# A minibinder for a bacterial VRR-NUC domain-containing protein

A methionine stood out on the modelled surface of the target, a bacterial VRR-NUC domain-containing protein. It lay in a loop near the end of the chain, where the starting minibinder met it with both a leucine and a glutamate. Structures and outcomes alike were computed rather than measured, with each change judged from a model of the complex.

Target sequence: MASIEEIIEDKAKRQLESLQIDYFTKTQPINTEIDSALSKYPSKSGGSGKNYPDIKLFLKTGELRKIPVMIEVKGTKGRLARFKNGEIENTNDKGELLFKNIGDYALNGAVHYANAILDYTHSYDEVIALGINATTRTTKAKILPQNMPFII

Starting design, 70 residues: MLVYIVRRRSADDDDDEEKKDAKELLKLIRKLAKAFAKLFFPGSFTLRELSSSKTSDYENYLYEFEYEEE

The two are predicted to dock like this:
Amino acid sequence: MASIEEIIEDKAKRQLESLQIDYFTKTQPINTEIDSALSKYPSKSGGSGKNYPDIKLFLKTGELRKIPVMIEVKGTKGRLARFKNGEIENTNDKGELLFKNIGDYALNGAVHYANAILDYTHSYDEVIALGINATTRTTKAKILPQNMPFII
Amino acid sequence: MLVYIVRRRSADDDDDEEKKDAKELLKLIRKLAKAFAKLFFPGSFTLRELSSSKTSDYENYLYEFEYEEE
């Protein structure tokens, strides 16, 4: 049986297809420059692995500008984002990476990827990080999105 | 769903071209978010800007698409 995250990810891919937006999956290369940048950042898990966004795509503005979008999906309740003082808490006060936050929260992981692209590419000066958090109930037809808490 | 936009600032930007590109980008993000909203049961999403900031090197924008079940 597919995990909740896999179900949400598959449905997101179907929506991208319905919009005729080309996308790249976790294992598909997007381009050499971005793939290299992702490999230069520490794995979001803090281990020896690589960074694999769940879904990657470009949005086009104007005629020639492409903006990379890094998408992360979480299927566990309460995993949309982790903030401290109104900011995404991917580092502690010393600037050290907080891998638990980066790995556990959808937006935090996506921002980790976006920062890698900004830090290690020359072609991209704007990146979008997109975090999706939702759960399913006992039926396949109902997916419940997770909103931010009332207080940030 | 949360959308975080980070943009490297440039001292020599054409302000009119940037404003036009930003409006187009927001339309595309809204369209994408609306498509993803269809993953869920009937309901609506309200776009909310949660924060924005500018440093010497970057501009950051955070948006929430808050789901409300019908």

That methionine was the target's M148. Nearby, the binder's first strand paired with the target strand through D125, V127, A129 and G131. The binder's helix lay across target residues including A12, L16 and L59, and its third strand ran past the target's P145 and N147. Each variant was made from, and compared with, the best design so far, called the incumbent.

## The paired strand and the helix

V6→T/A35→V/F41→Q was predicted to improve binding and became the incumbent. T6 preserved valine's packing against the target's L118 and V127, and Q41 still touched the target's K142. In the binder's helix, V35 reached target L16 as well as L19. Fuller hydrophobic packing may have helped, but no change was isolated.

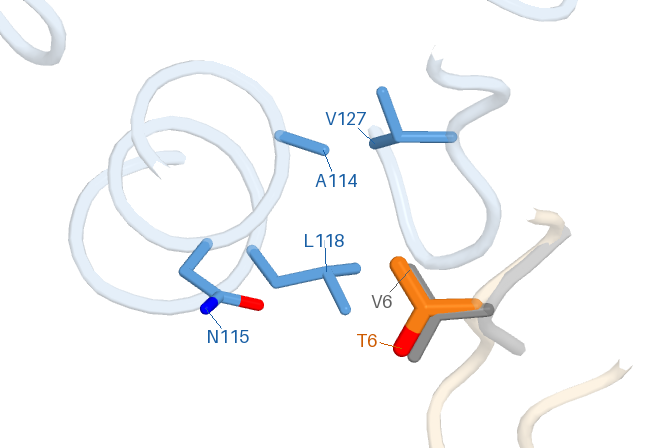
V6→T beside target N115, L118 and V127, with the old side chain gray, the new one orange and target residues blue. Only one of the repeated predictions is pictured each time, with dashes for its possible hydrogen bonds; only those that persist from model to model count as bonds in the text.

L2→D was expected to reduce affinity sharply, and the model could no longer place the binder reliably. L2, in the first strand, had nestled among the target's L80, F83, L107 and M148. Aspartate probably failed here because burying a charge among nonpolar groups costs it water without supplying a partner.

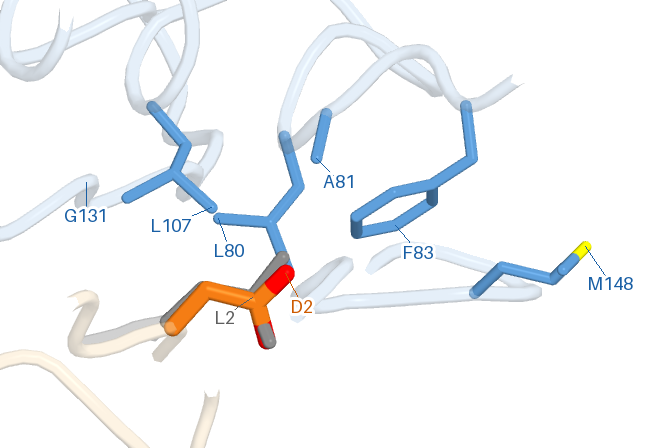
L2→D among target L80, F83, L107 and M148.

T6→R/E24→T/L50→M underperformed in silico. R6 touched target E126, abandoning threonine's contacts with L118 and V127, including the backbone hydrogen bond. T24 settled against target T61, while M50 found no stable partner. The binder also shifted, with its M1 replacing L2 against target L80 and F83. This suggested disturbed strand pairing, though the responsible change was unclear.

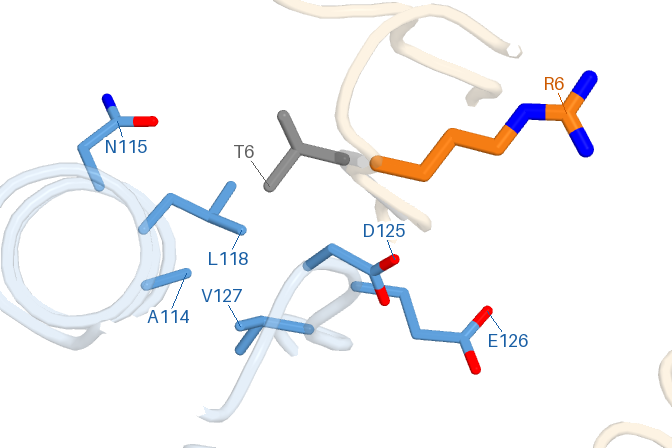
T6→R near target L118, E126 and V127.

K38→L, in the helix, was predicted to weaken binding. Leucine made firmer contact with target Q15, which lysine had only grazed, while the binder's E66 lost target N147. The contacts did not clearly explain the result, although a charged side chain may suit this polar neighbourhood better.

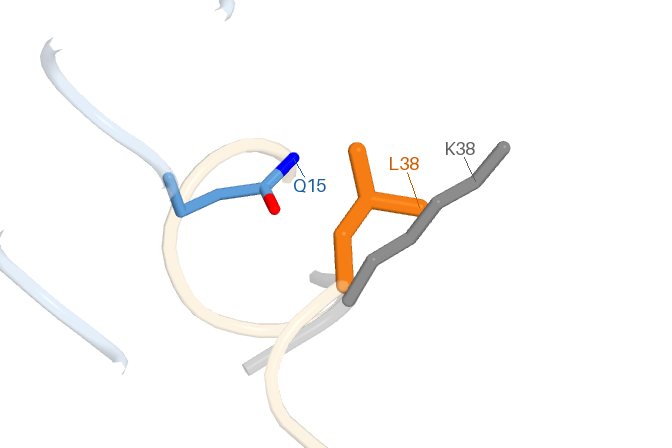
K38→L beside target Q15.

## The first strand and its supporting contacts

M1→S/L28→M/Q41→W was expected to be a much weaker binder, and no dependable complex emerged. The binder's M1 had covered target L130 and I132, L28 had rested on target T61, and Q41 on target K142. Serine offers little hydrophobic surface and tryptophan needs considerable room, so either could have contributed.

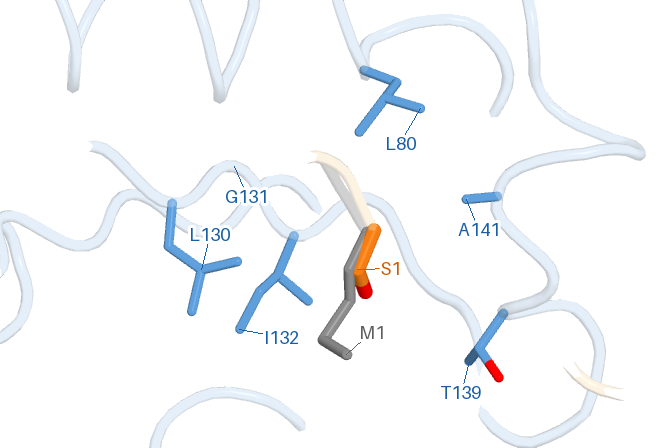
M1→S near target L80, L130 and I132.

M1→Q/L32→G/Y58→L was predicted to impair binding severely, leaving the binder's placement uncertain. Besides making position 1 polar, it removed the helix side chain that touched target L59. It also replaced Y58, which had leaned on target L118 and hydrogen-bonded to D119. Leucine cannot make that side-chain bond, and glycine tends to destabilize helices, so several causes were plausible.

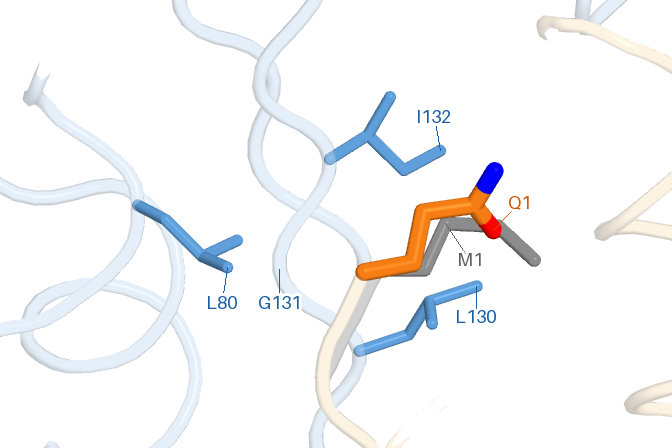
M1→Q near target L80, L130 and I132.

L2→F/T6→G/K38→W greatly underperformed in silico. F2 retained leucine's partners and added target A81, while W38 spread across target I8, K11, Q15 and I143. G6 kept the backbone bond to target V127 but lost the packing against V127 and L118. Glycine may have loosened the strand, or the rings may have crowded their neighbours. Either way, broader contact did not ensure a better prediction.

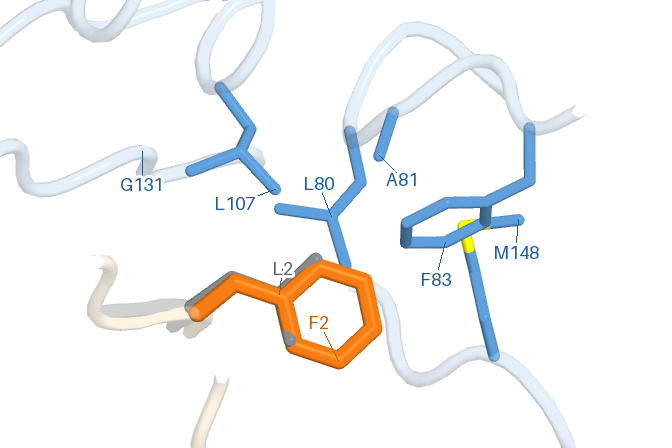
L2→F among target L80, A81, F83, L107 and M148.

Y4→V/R8→E/L28→F was predicted to weaken binding greatly, with no convincing arrangement of the chains. Y4 had reached target I88 and V111, a span valine might not cover. R8 had donated a hydrogen bond to the backbone of target L118, whereas glutamate could not, and might repel nearby target D125. F28 added bulk where leucine had met target T61. These effects could not be separated.

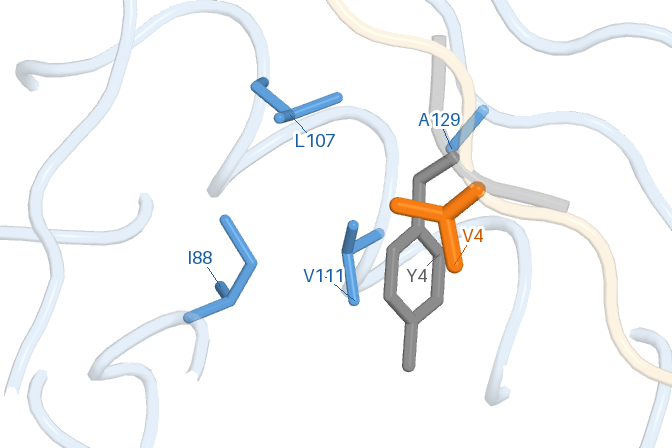
Y4→V near target I88, V111 and A129.

## The binder's sheet and the target's terminal loop

F65→Q, in the third strand, was expected to reduce affinity drastically, and the model lost any trustworthy binding position. Since F65 had merely brushed target N147, direct contacts did not explain this. The ring may instead have supported the binder's own fold.

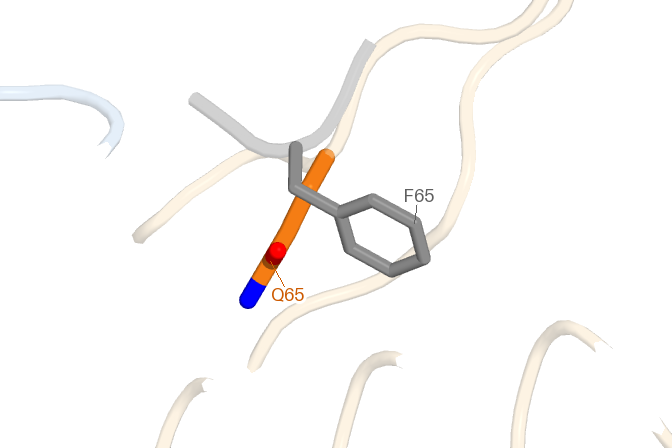
F65→Q, with no target residue close enough to be drawn.

I5→N/T6→I/V35→I fell far behind the incumbent in silico and yielded no reliable complex. I5 had lain against target I128, T6 against L118 and V127, and V35 against L16 and L19. Asparagine, polar and poorly suited to strands, was a reasonable suspect, but the added bulk at positions 6 and 35 could also have mattered.

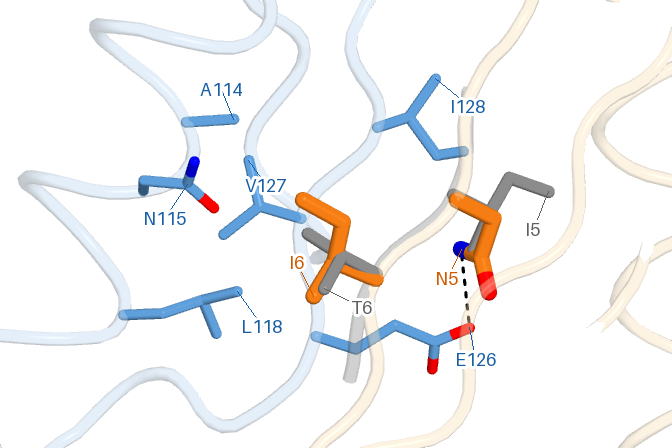
T6→I and I5→N near target L118, V127 and I128.

E64→S was predicted to impair binding heavily. From the third strand, glutamate had both lain against target M148 and hydrogen-bonded to its backbone, whereas serine only skimmed target I143. The binder's E66 and Y67 also lost their contacts with target N147. Glutamate's reach therefore seemed to secure this strand against the target loop.

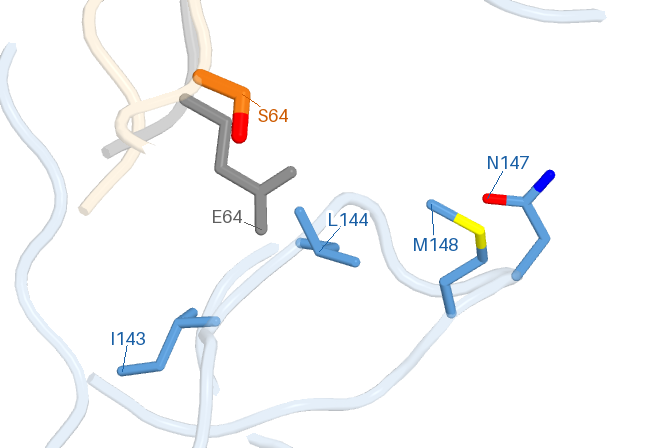
E64→S near target I143, N147 and M148.

## The polar end of the first strand

T6→K was expected to enhance affinity and became the new incumbent. Lysine gave up packing against target V127 but kept the backbone bond to it, stayed against L118 and added a hydrogen bond to N115. The binder's Y4 also gained packing against target A129. A flexible hydrocarbon stem with a polar tip plausibly suited this mixed surface. Arginine had not settled this way, although it came with other changes.

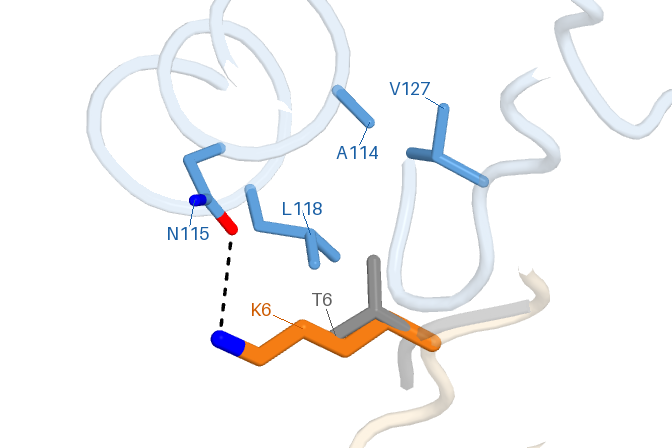
T6→K beside target N115, L118 and V127.

R7→Y underperformed the incumbent in silico. Tyrosine still touched target E126 but could not reproduce arginine's salt bridge. With no other contact changes evident, the lost charge pairing was the likeliest cause.

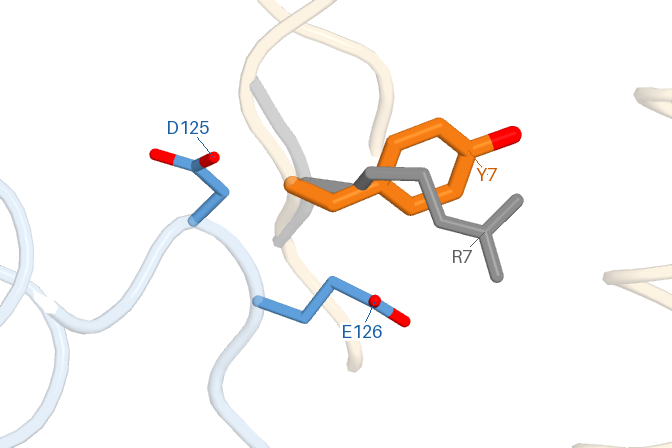
R7→Y beside target D125 and E126.

## The helix, its adjoining loop and the strand pairing

L39→I was predicted to strengthen binding and was carried forward as the incumbent. Both isomers touched target K11 and A12, but the rest of the helix adjusted: I29 gained target I128, L32 gained L57, and V35 exchanged L16 for Q15. The different branching may have seated the helix better. K6 lost its hydrogen bond to target N115, so that bond appeared dispensable.

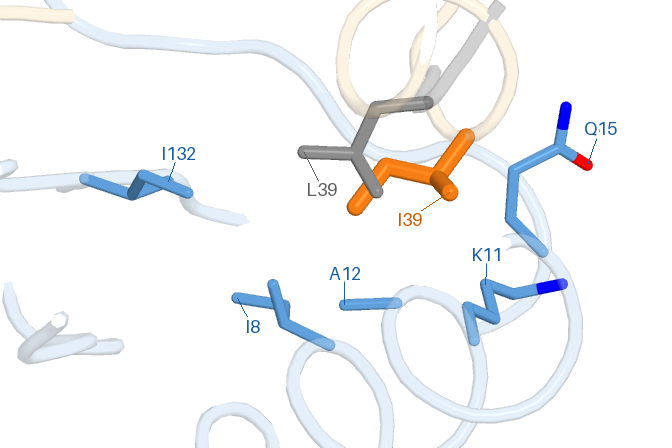
L39→I near target K11, A12 and Q15.

I5→V/V35→A/F40→L was expected to be a far weaker binder. V5 kept target I128 and added E126, and A35 retained valine's partners. In the loop, however, F40 had spanned target I132, A134, I143 and P145, while leucine reached only A134. The binder's Q41 also lost a backbone bond to target I143, and L28 and L32 lost packing. Removing the ring was the most suggestive cause, though it was not tested alone.

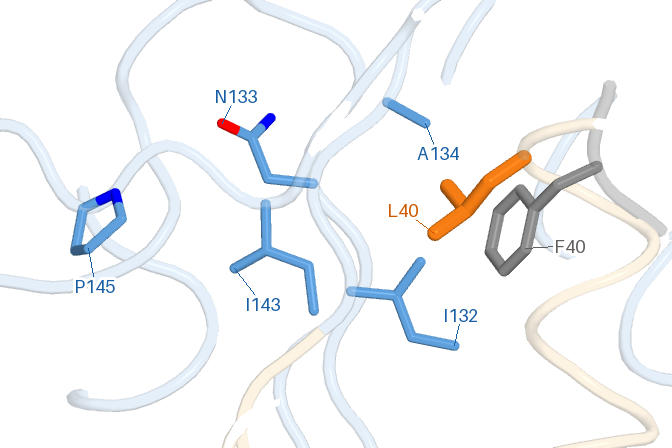
F40→L among target I132, A134, I143 and P145.

Y4→F was predicted to impair binding profoundly. Tyrosine had rested on target I88 and V111, with its backbone bonded to A129. Phenylalanine lost these contacts and met target E126 and I128 instead, while the binder's L32 left target L57 and L59. The hydroxyl may have favored the original strand alignment, but no hydrogen bond from it to the target was seen, so the mechanism remained uncertain.

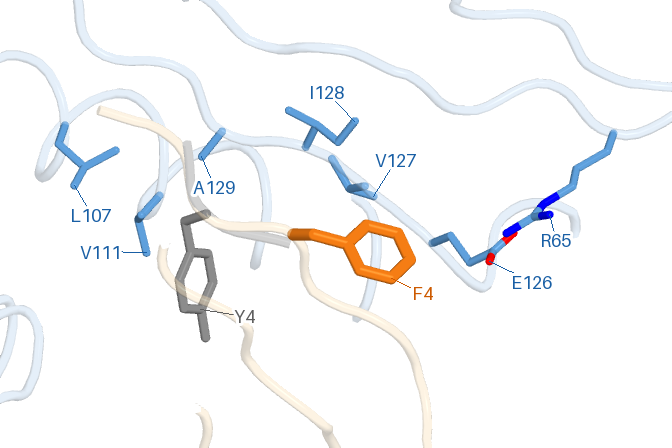
Y4→F near target V111, E126, I128 and A129.

## The interface as a whole

The best design was the variant that introduced L39→I, which differed from the start by V6→K/A35→V/L39→I/F41→Q. It far outperformed the starting design in silico, and its interface was modelled with confidence.

Final design: MLVYIKRRRSADDDDDEEKKDAKELLKLIRKLAKVFAKIFQPGSFTLRELSSSKTSDYENYLYEFEYEEE

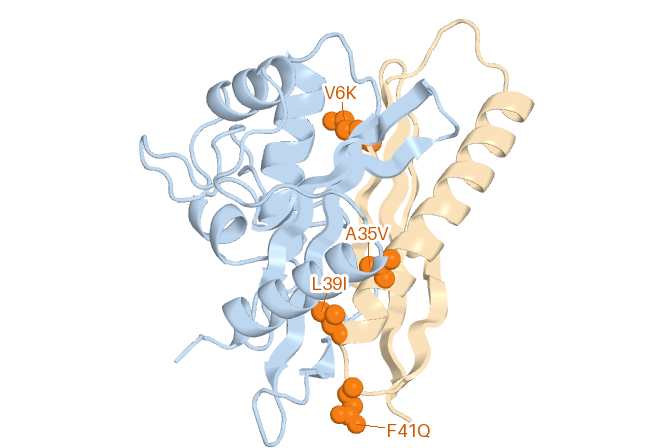
The final complex, with the target pale blue, the binder pale orange and side chains that differ from the start shown as orange spheres.

The predictions favored a first strand paired with the target's backbone from D125 to G131. Along it, they preferred hydrophobic leucine at position 2 against target L80, F83, L107 and M148, and tyrosine specifically at 4 against I88 and V111. Position 6 did best with lysine lying along target L118, and position 7 with a positive charge facing E126.

Beyond that strand, the predictions favored glutamate at 64 reaching the backbone of target M148, phenylalanine at 65, lysine over leucine at 38, and isoleucine at 39 against target K11 and A12. Support for the aromatic F40, the hydrophobic M1, I5, L32 and V35, and the hydrogen-bonding R8 and Y58 was less direct, coming from combined changes. The binder's F36 lay against a broad hydrophobic patch including target L16, I71 and L130, but was never varied.

The predictions argued against burying a charge at position 2, removing the hydroxyl at 4 or the charge at 7, shortening 64 to serine and making 65 polar. More tentatively, they disfavored glycine in the paired strand or the helix, and bulk added merely to touch more of the target.